Interviewer: The target is a Sel1 repeat-containing protein: MIQRISHHDLEHVYATAVNTIHSQMNFQDAVAQLEEVARAGHGKAALFLAELYYQGFRVERDSLKAQYWQKLATMQA

The starting antibody Fv has heavy (HC) and light (LC) chains, each numbered sequentially: VH: EVQLVQSGAEVKKPGESLKISCQAFGYTFTDFAIEWIRQMPGQGLEWIGLIMTINGFTNYNENFKGQATLSADKSSSTAYLQWSSLKASDTAMYFCARIGDDDEGGNALAYWGQGTMVTVSS VL: DVVMTQTPLSLPVTPGEPASISCTSGQSLLSSNGNTYLHWYLQKPGQSPKLLIYKVSNRASGVPDRFSGSGSGTDFTLKISRVEAEDVGVYFCSQSYSAPLTFGQGTKLEIK

Designer: The structures and binding effects here are all computed, not measured.

Interviewer: HC A33 rests against target Q55, their backbones hydrogen-bonded. Does HC A33V leave predicted affinity intact?

Designer: Predicted affinity actually increases, making this the best design so far. Valine keeps the backbone bond and also reaches target G56 and F57, so its extra methyl groups probably fill spare room.

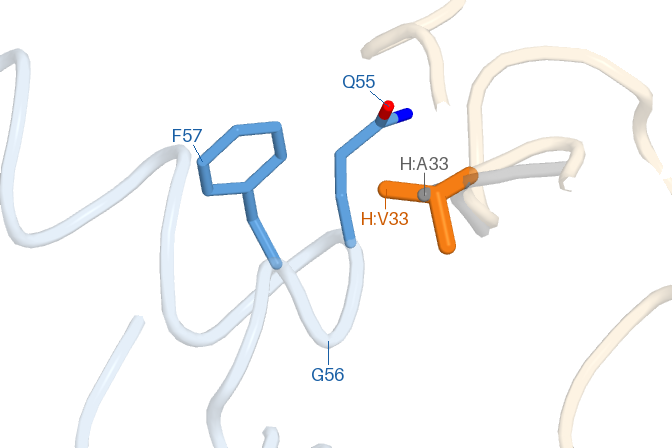
HC A33V, old side chain gray and new orange, with target Q55, G56 and F57 in blue. Throughout, dashed lines are the polar contacts of just the one model drawn; only those that persist from model to model count as bonds in the text.

Interviewer: HC F32 touches target R61, HC I54 meets target E51 and Q55, and HC N59 hydrogen-bonds to the target backbone at I21 and H22. Could adding HC F32L, I54F and N59H tighten the predicted hold?

Designer: No, the predicted hold is far looser. Histidine loses those bonds, phenylalanine misses target Q55, and HC D101 loses its salt bridge to target R61. Any of these could contribute.

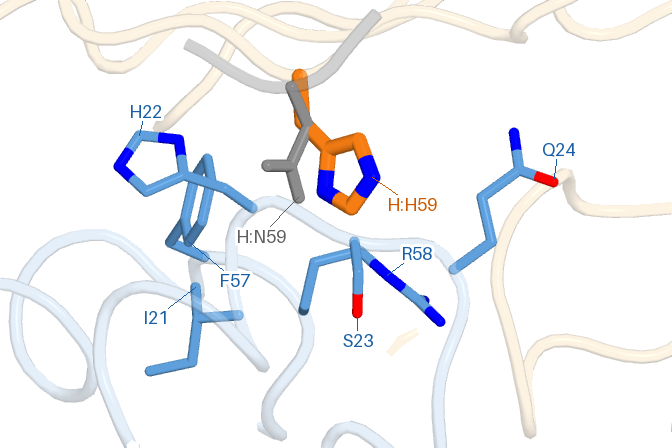
HC N59H with target I21, H22, Q24 and F57.

Interviewer: If we swap in HC V33P, at the backbone bond to target Q55, does the modelled hold change?

Designer: Yes, it loses hold in the model. Proline has no amide hydrogen to donate, which probably explains why that bond disappears. Contact with target G56 and F57 goes too.

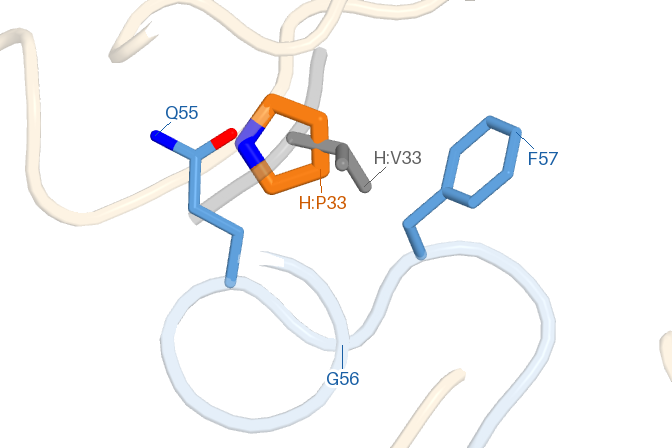
HC V33P with target Q55, G56 and F57.

Interviewer: HC M52 nestles against target F48, L52 and F57, HC T58 grazes target H22, and HC N59 bonds to the target backbone. Do HC M52F, T58N and N59R leave predicted affinity intact?

Designer: No, predicted affinity drops sharply, and no reliable binding arrangement emerges. The larger side chains may crowd this patch.

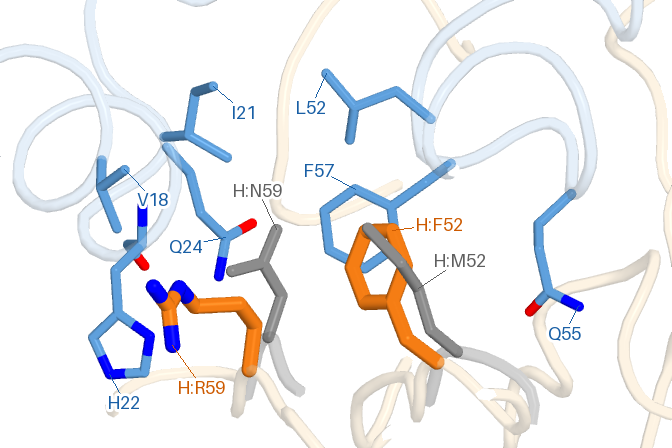
HC M52F and N59R overlaid on the earlier pose, with target H22, Q24, L52 and F57.

Interviewer: HC I99 lies against target G56. Could HC I99Y give a tighter predicted hold?

Designer: No, a looser one is predicted. Tyrosine hydrogen-bonds to the target G56 backbone, but HC V33 loses that glycine and HC D31 and D101 lose bonds to target R61. The ring may displace its neighbors.

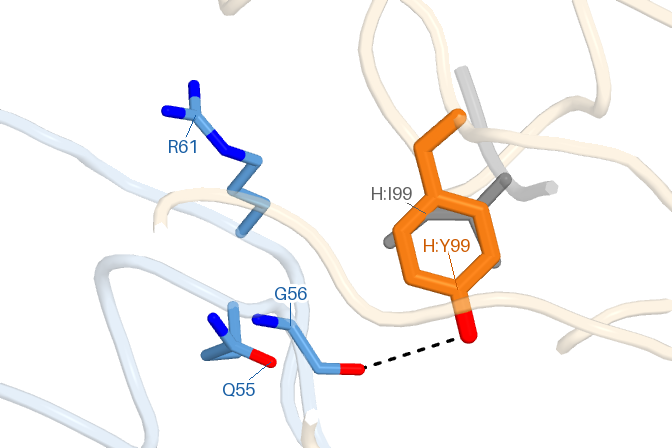
HC I99Y with target Q55, G56 and R61.

Interviewer: HC V33 and I54 both touch target Q55, while HC G100 brushes target R61. With HC V33Y, I54Q and G100W, does the modelled hold differ?

Designer: Yes, it is predicted to be much weaker, with no dependable placement on the target. Two new aromatic rings may be too bulky here.

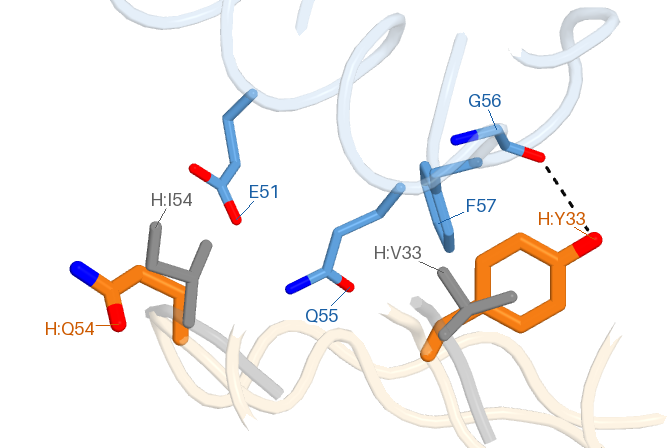
HC V33Y and I54Q with target E51, Q55, G56 and F57.

Interviewer: HC M52 and F57 cover target F48 and F57, and HC D102 forms a salt bridge with target R61. Do HC M52E, F57G and D102F preserve predicted affinity?

Designer: No, predicted affinity falls steeply, and the complex is uncertain. Plausible costs are a charge in a hydrophobic patch, a missing ring and a lost ion pair.

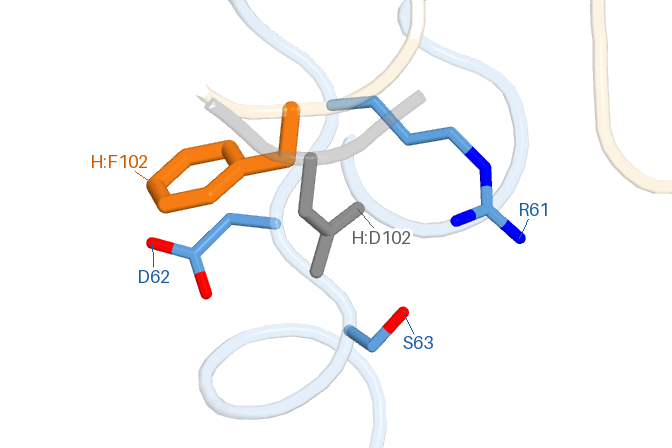
HC D102F overlaid on the earlier pose, with target R61, D62 and S63.

Interviewer: HC F57 also touches target I21 and H22, while HC I99 meets target G56 and HC D102 pairs with target R61. Could HC F57V, I99S and D102S tighten the predicted hold?

Designer: No, it is predicted to loosen greatly, without a clear binding position. Smaller side chains presumably give up both packing and charge pairing.

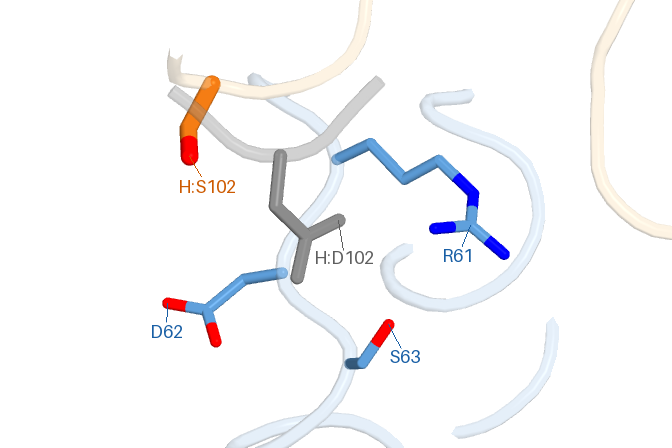
HC D102S overlaid on the earlier pose, with target R61, D62 and S63.

Interviewer: HC V33 fits against target Q55, G56 and F57. If we swap in HC V33N, does the modelled hold change?

Designer: Yes, it loses much of its predicted hold, and its placement becomes unreliable. Asparagine is close to valine in size, so this lone mutation suggests the spot prefers a nonpolar side chain.

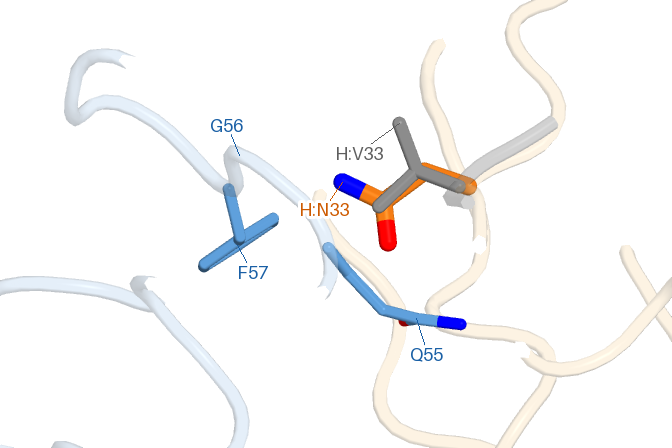
HC V33N with target Q55, G56 and F57.

Interviewer: HC F32 and D102 contact target R61, and LC A99 touches target Q24. Do HC F32H, HC D102L and LC A99W leave predicted affinity intact?

Designer: No, predicted affinity plunges, leaving no trustworthy contacts to inspect. Removing the acid beside target R61 is one possible cause.

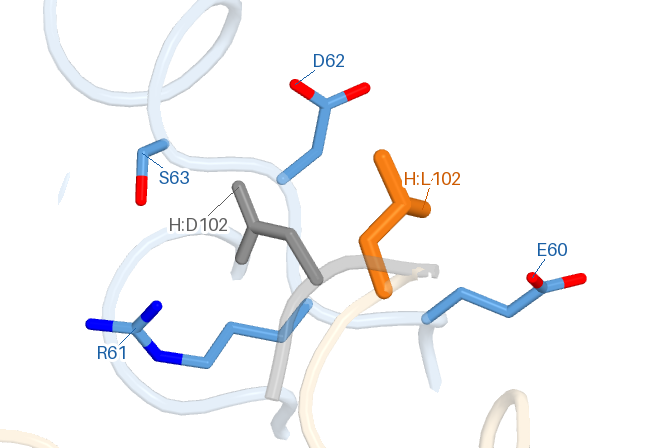
HC D102L overlaid on the earlier pose, with target E60, R61, D62 and S63.

Interviewer: HC F32 leans on target R61, while LC S31 and P100 skim target Q28 and Q24 respectively. Could HC F32Y, LC S31D and LC P100S tighten the predicted hold?

Designer: Yes, a tighter hold is predicted, and these join HC A33V in the best design so far. Tyrosine adds a hydrogen bond to target R61, the LC S100 backbone bonds to target Q24, and LC D31 stays peripheral. HC E35 also gains a salt bridge to target R58. The new polar contacts probably help, though no mutation can be credited alone.

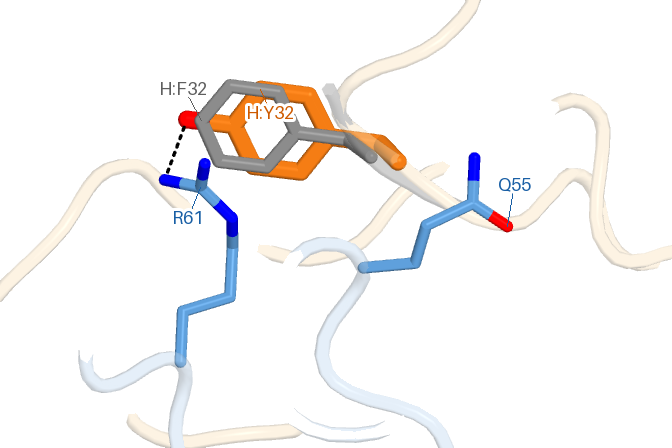
HC F32Y with target Q55 and R61.

Interviewer: HC T53 hydrogen-bonds to target Q55, HC F57 covers the hydrophobic patch, and LC Y97 touches target Q28. With HC T53I, HC F57L and LC Y97P, does the modelled hold differ?

Designer: Yes, it is predicted to be far weaker, with no settled arrangement. Losing threonine's hydroxyl and two aromatic rings could explain that.

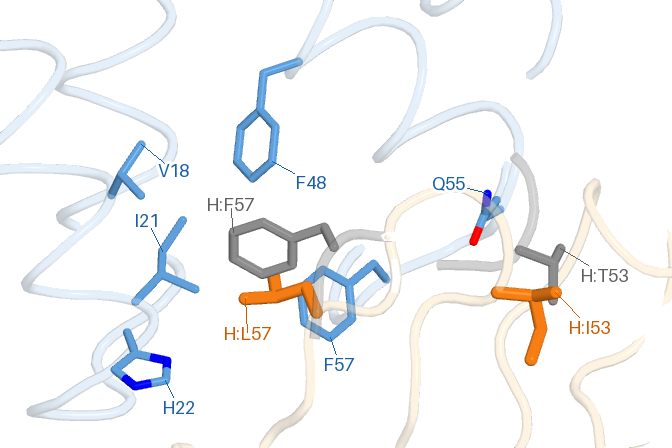
HC F57L and T53I with target I21, H22, F48, Q55 and F57.

Interviewer: LC S96 only grazes target R58. Does LC S96T leave predicted affinity intact?

Designer: Yes, predicted affinity is about the same, and serine stays. Threonine is just as marginal a contact, which may explain the tolerance, although LC L101 slips off target R58.

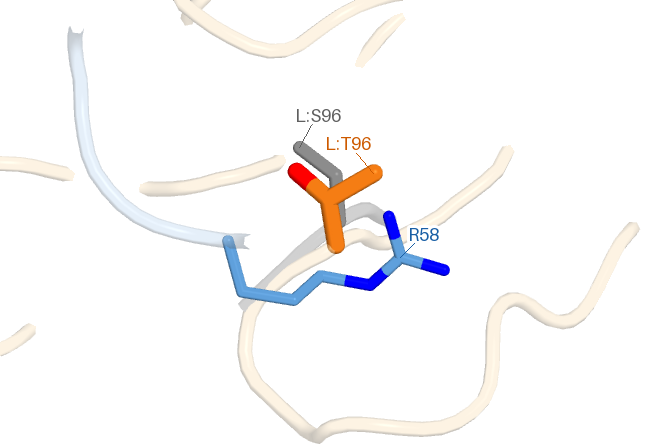
LC S96T with target R58.

Interviewer: HC Y32 bonds to target R61, LC Y97 meets target Q28, and the LC A99 backbone bonds to target R58. Could HC Y32E, LC Y97M and LC A99D tighten the predicted hold?

Designer: No, the predicted hold is much looser. Glutamate pairs with target R61 and aspartate reaches target Q24 and F27, but methionine makes no lasting contact and HC V33 loses its backbone bond. The losses apparently outweigh a new salt bridge.

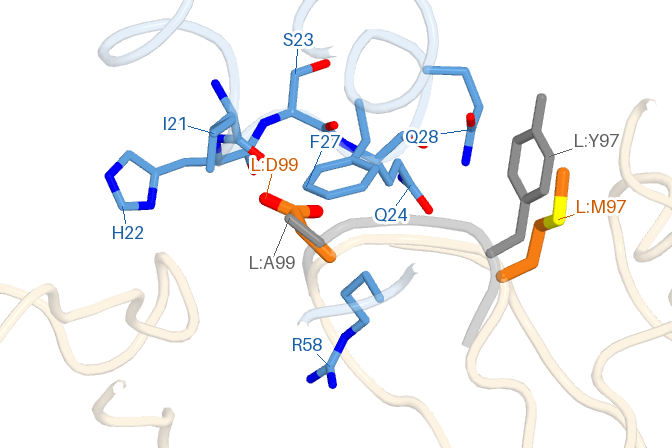
LC A99D and Y97M with target Q24, F27, Q28 and R58.

Interviewer: HC N107 hydrogen-bonds to the target R58 backbone. If we swap in HC N107S, does the modelled hold change?

Designer: Not really; the prediction is much as before, so asparagine stays. Serine bonds to target E60 instead. HC V33 loses its backbone bond to target Q55 while HC Y32 gains one, so the trades may cancel.

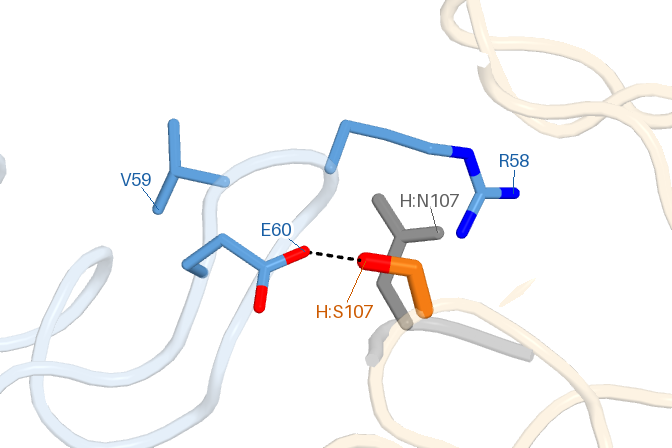
HC N107S with target R58, V59 and E60.

Interviewer: HC V33 touches target F57, LC Y97 target Q28, and LC S100 target Q24. Do HC V33S, LC Y97L and LC S100P preserve predicted affinity?

Designer: No, predicted affinity drops a long way. Serine bonds to target Q55 but leaves target F57, leucine finds no stable partner, and proline loses the bond to target Q24. The HC E35 salt bridge also goes, so the cost may be shared.

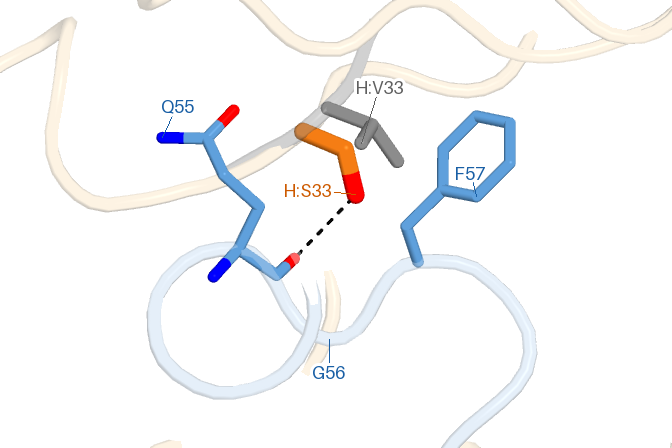
HC V33S with target Q55, G56 and F57.

Interviewer: HC Y32 bonds to target R61, HC T58 skims target H22, and HC I99 rests on target G56 and R61. Could HC Y32W, T58I and I99E tighten the predicted hold?

Designer: No, a far looser hold is predicted. Glutamate trades packing for a salt bridge to target R58, while target R61 loses its tyrosine hydrogen bond and its pairing with HC D102. That is probably a poor exchange.

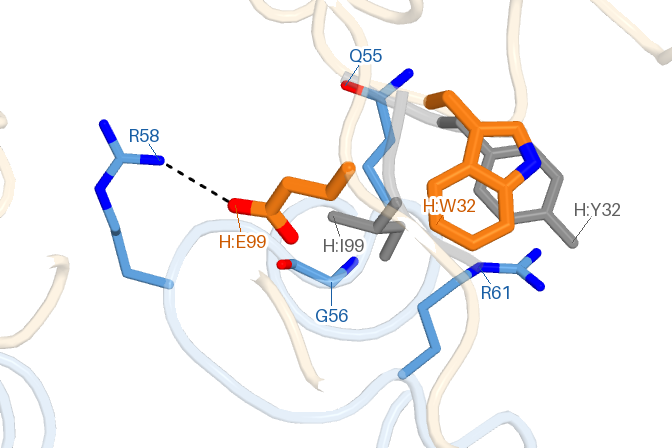
HC I99E and Y32W with target Q55, G56, R58 and R61.

Interviewer: LC N35 brushes target E60, LC Y37 has no consistent contact, and the LC A99 backbone bonds to target R58. With LC N35M, Y37H and A99D, does the modelled hold differ?

Designer: Yes, it loses hold in the model. Methionine settles against target E60 and aspartate against target Q24 and F27, but HC N59 and Y60 lose their bonds to target Q24. Aspartate may be disturbing that network.

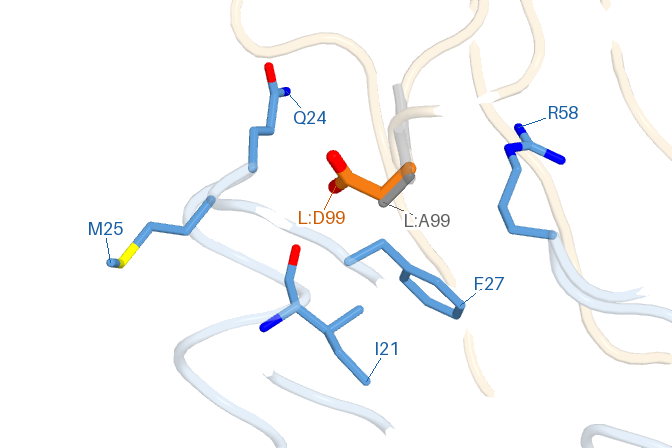
LC A99D with target Q24, F27 and R58.

Interviewer: Which design comes out best overall?

Designer: The one with HC A33V, HC F32Y, LC S31D and LC P100S. It is predicted to bind far better than the start, with moderate confidence in its interface: VH: EVQLVQSGAEVKKPGESLKISCQAFGYTFTDYVIEWIRQMPGQGLEWIGLIMTINGFTNYNENFKGQATLSADKSSSTAYLQWSSLKASDTAMYFCARIGDDDEGGNALAYWGQGTMVTVSS VL: DVVMTQTPLSLPVTPGEPASISCTSGQSLLDSNGNTYLHWYLQKPGQSPKLLIYKVSNRASGVPDRFSGSGSGTDFTLKISRVEAEDVGVYFCSQSYSASLTFGQGTKLEIK

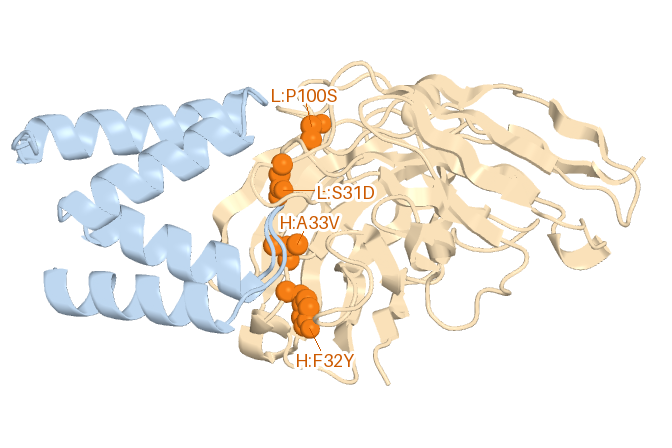
The final complex, target pale blue and binder pale orange, with mutated side chains as orange spheres.

Interviewer: What does this target want from a binder?

Designer: The predictions favor a close fit around target Q55 to R61. HC 33 needs a compact nonpolar side chain with a free backbone amide, valine being the best tried. HC T53 bonds to target Q55, HC I99 suits target G56 better than tyrosine does, and hydrophobic HC M52 and F57 cover target F48 and F57.

Around that core, they favor polar partners: HC Y32 and acidic HC D102 for target R61, acidic HC E35 for target R58, and HC N59 and LC S100 for target Q24. Support for most of these positions comes from contacts or combined mutations, so it is less direct than at HC 33.

They argue against proline or polar residues at HC 33, stripping the hydrophobic patch, and gaining a new bond at the expense of established contacts nearby.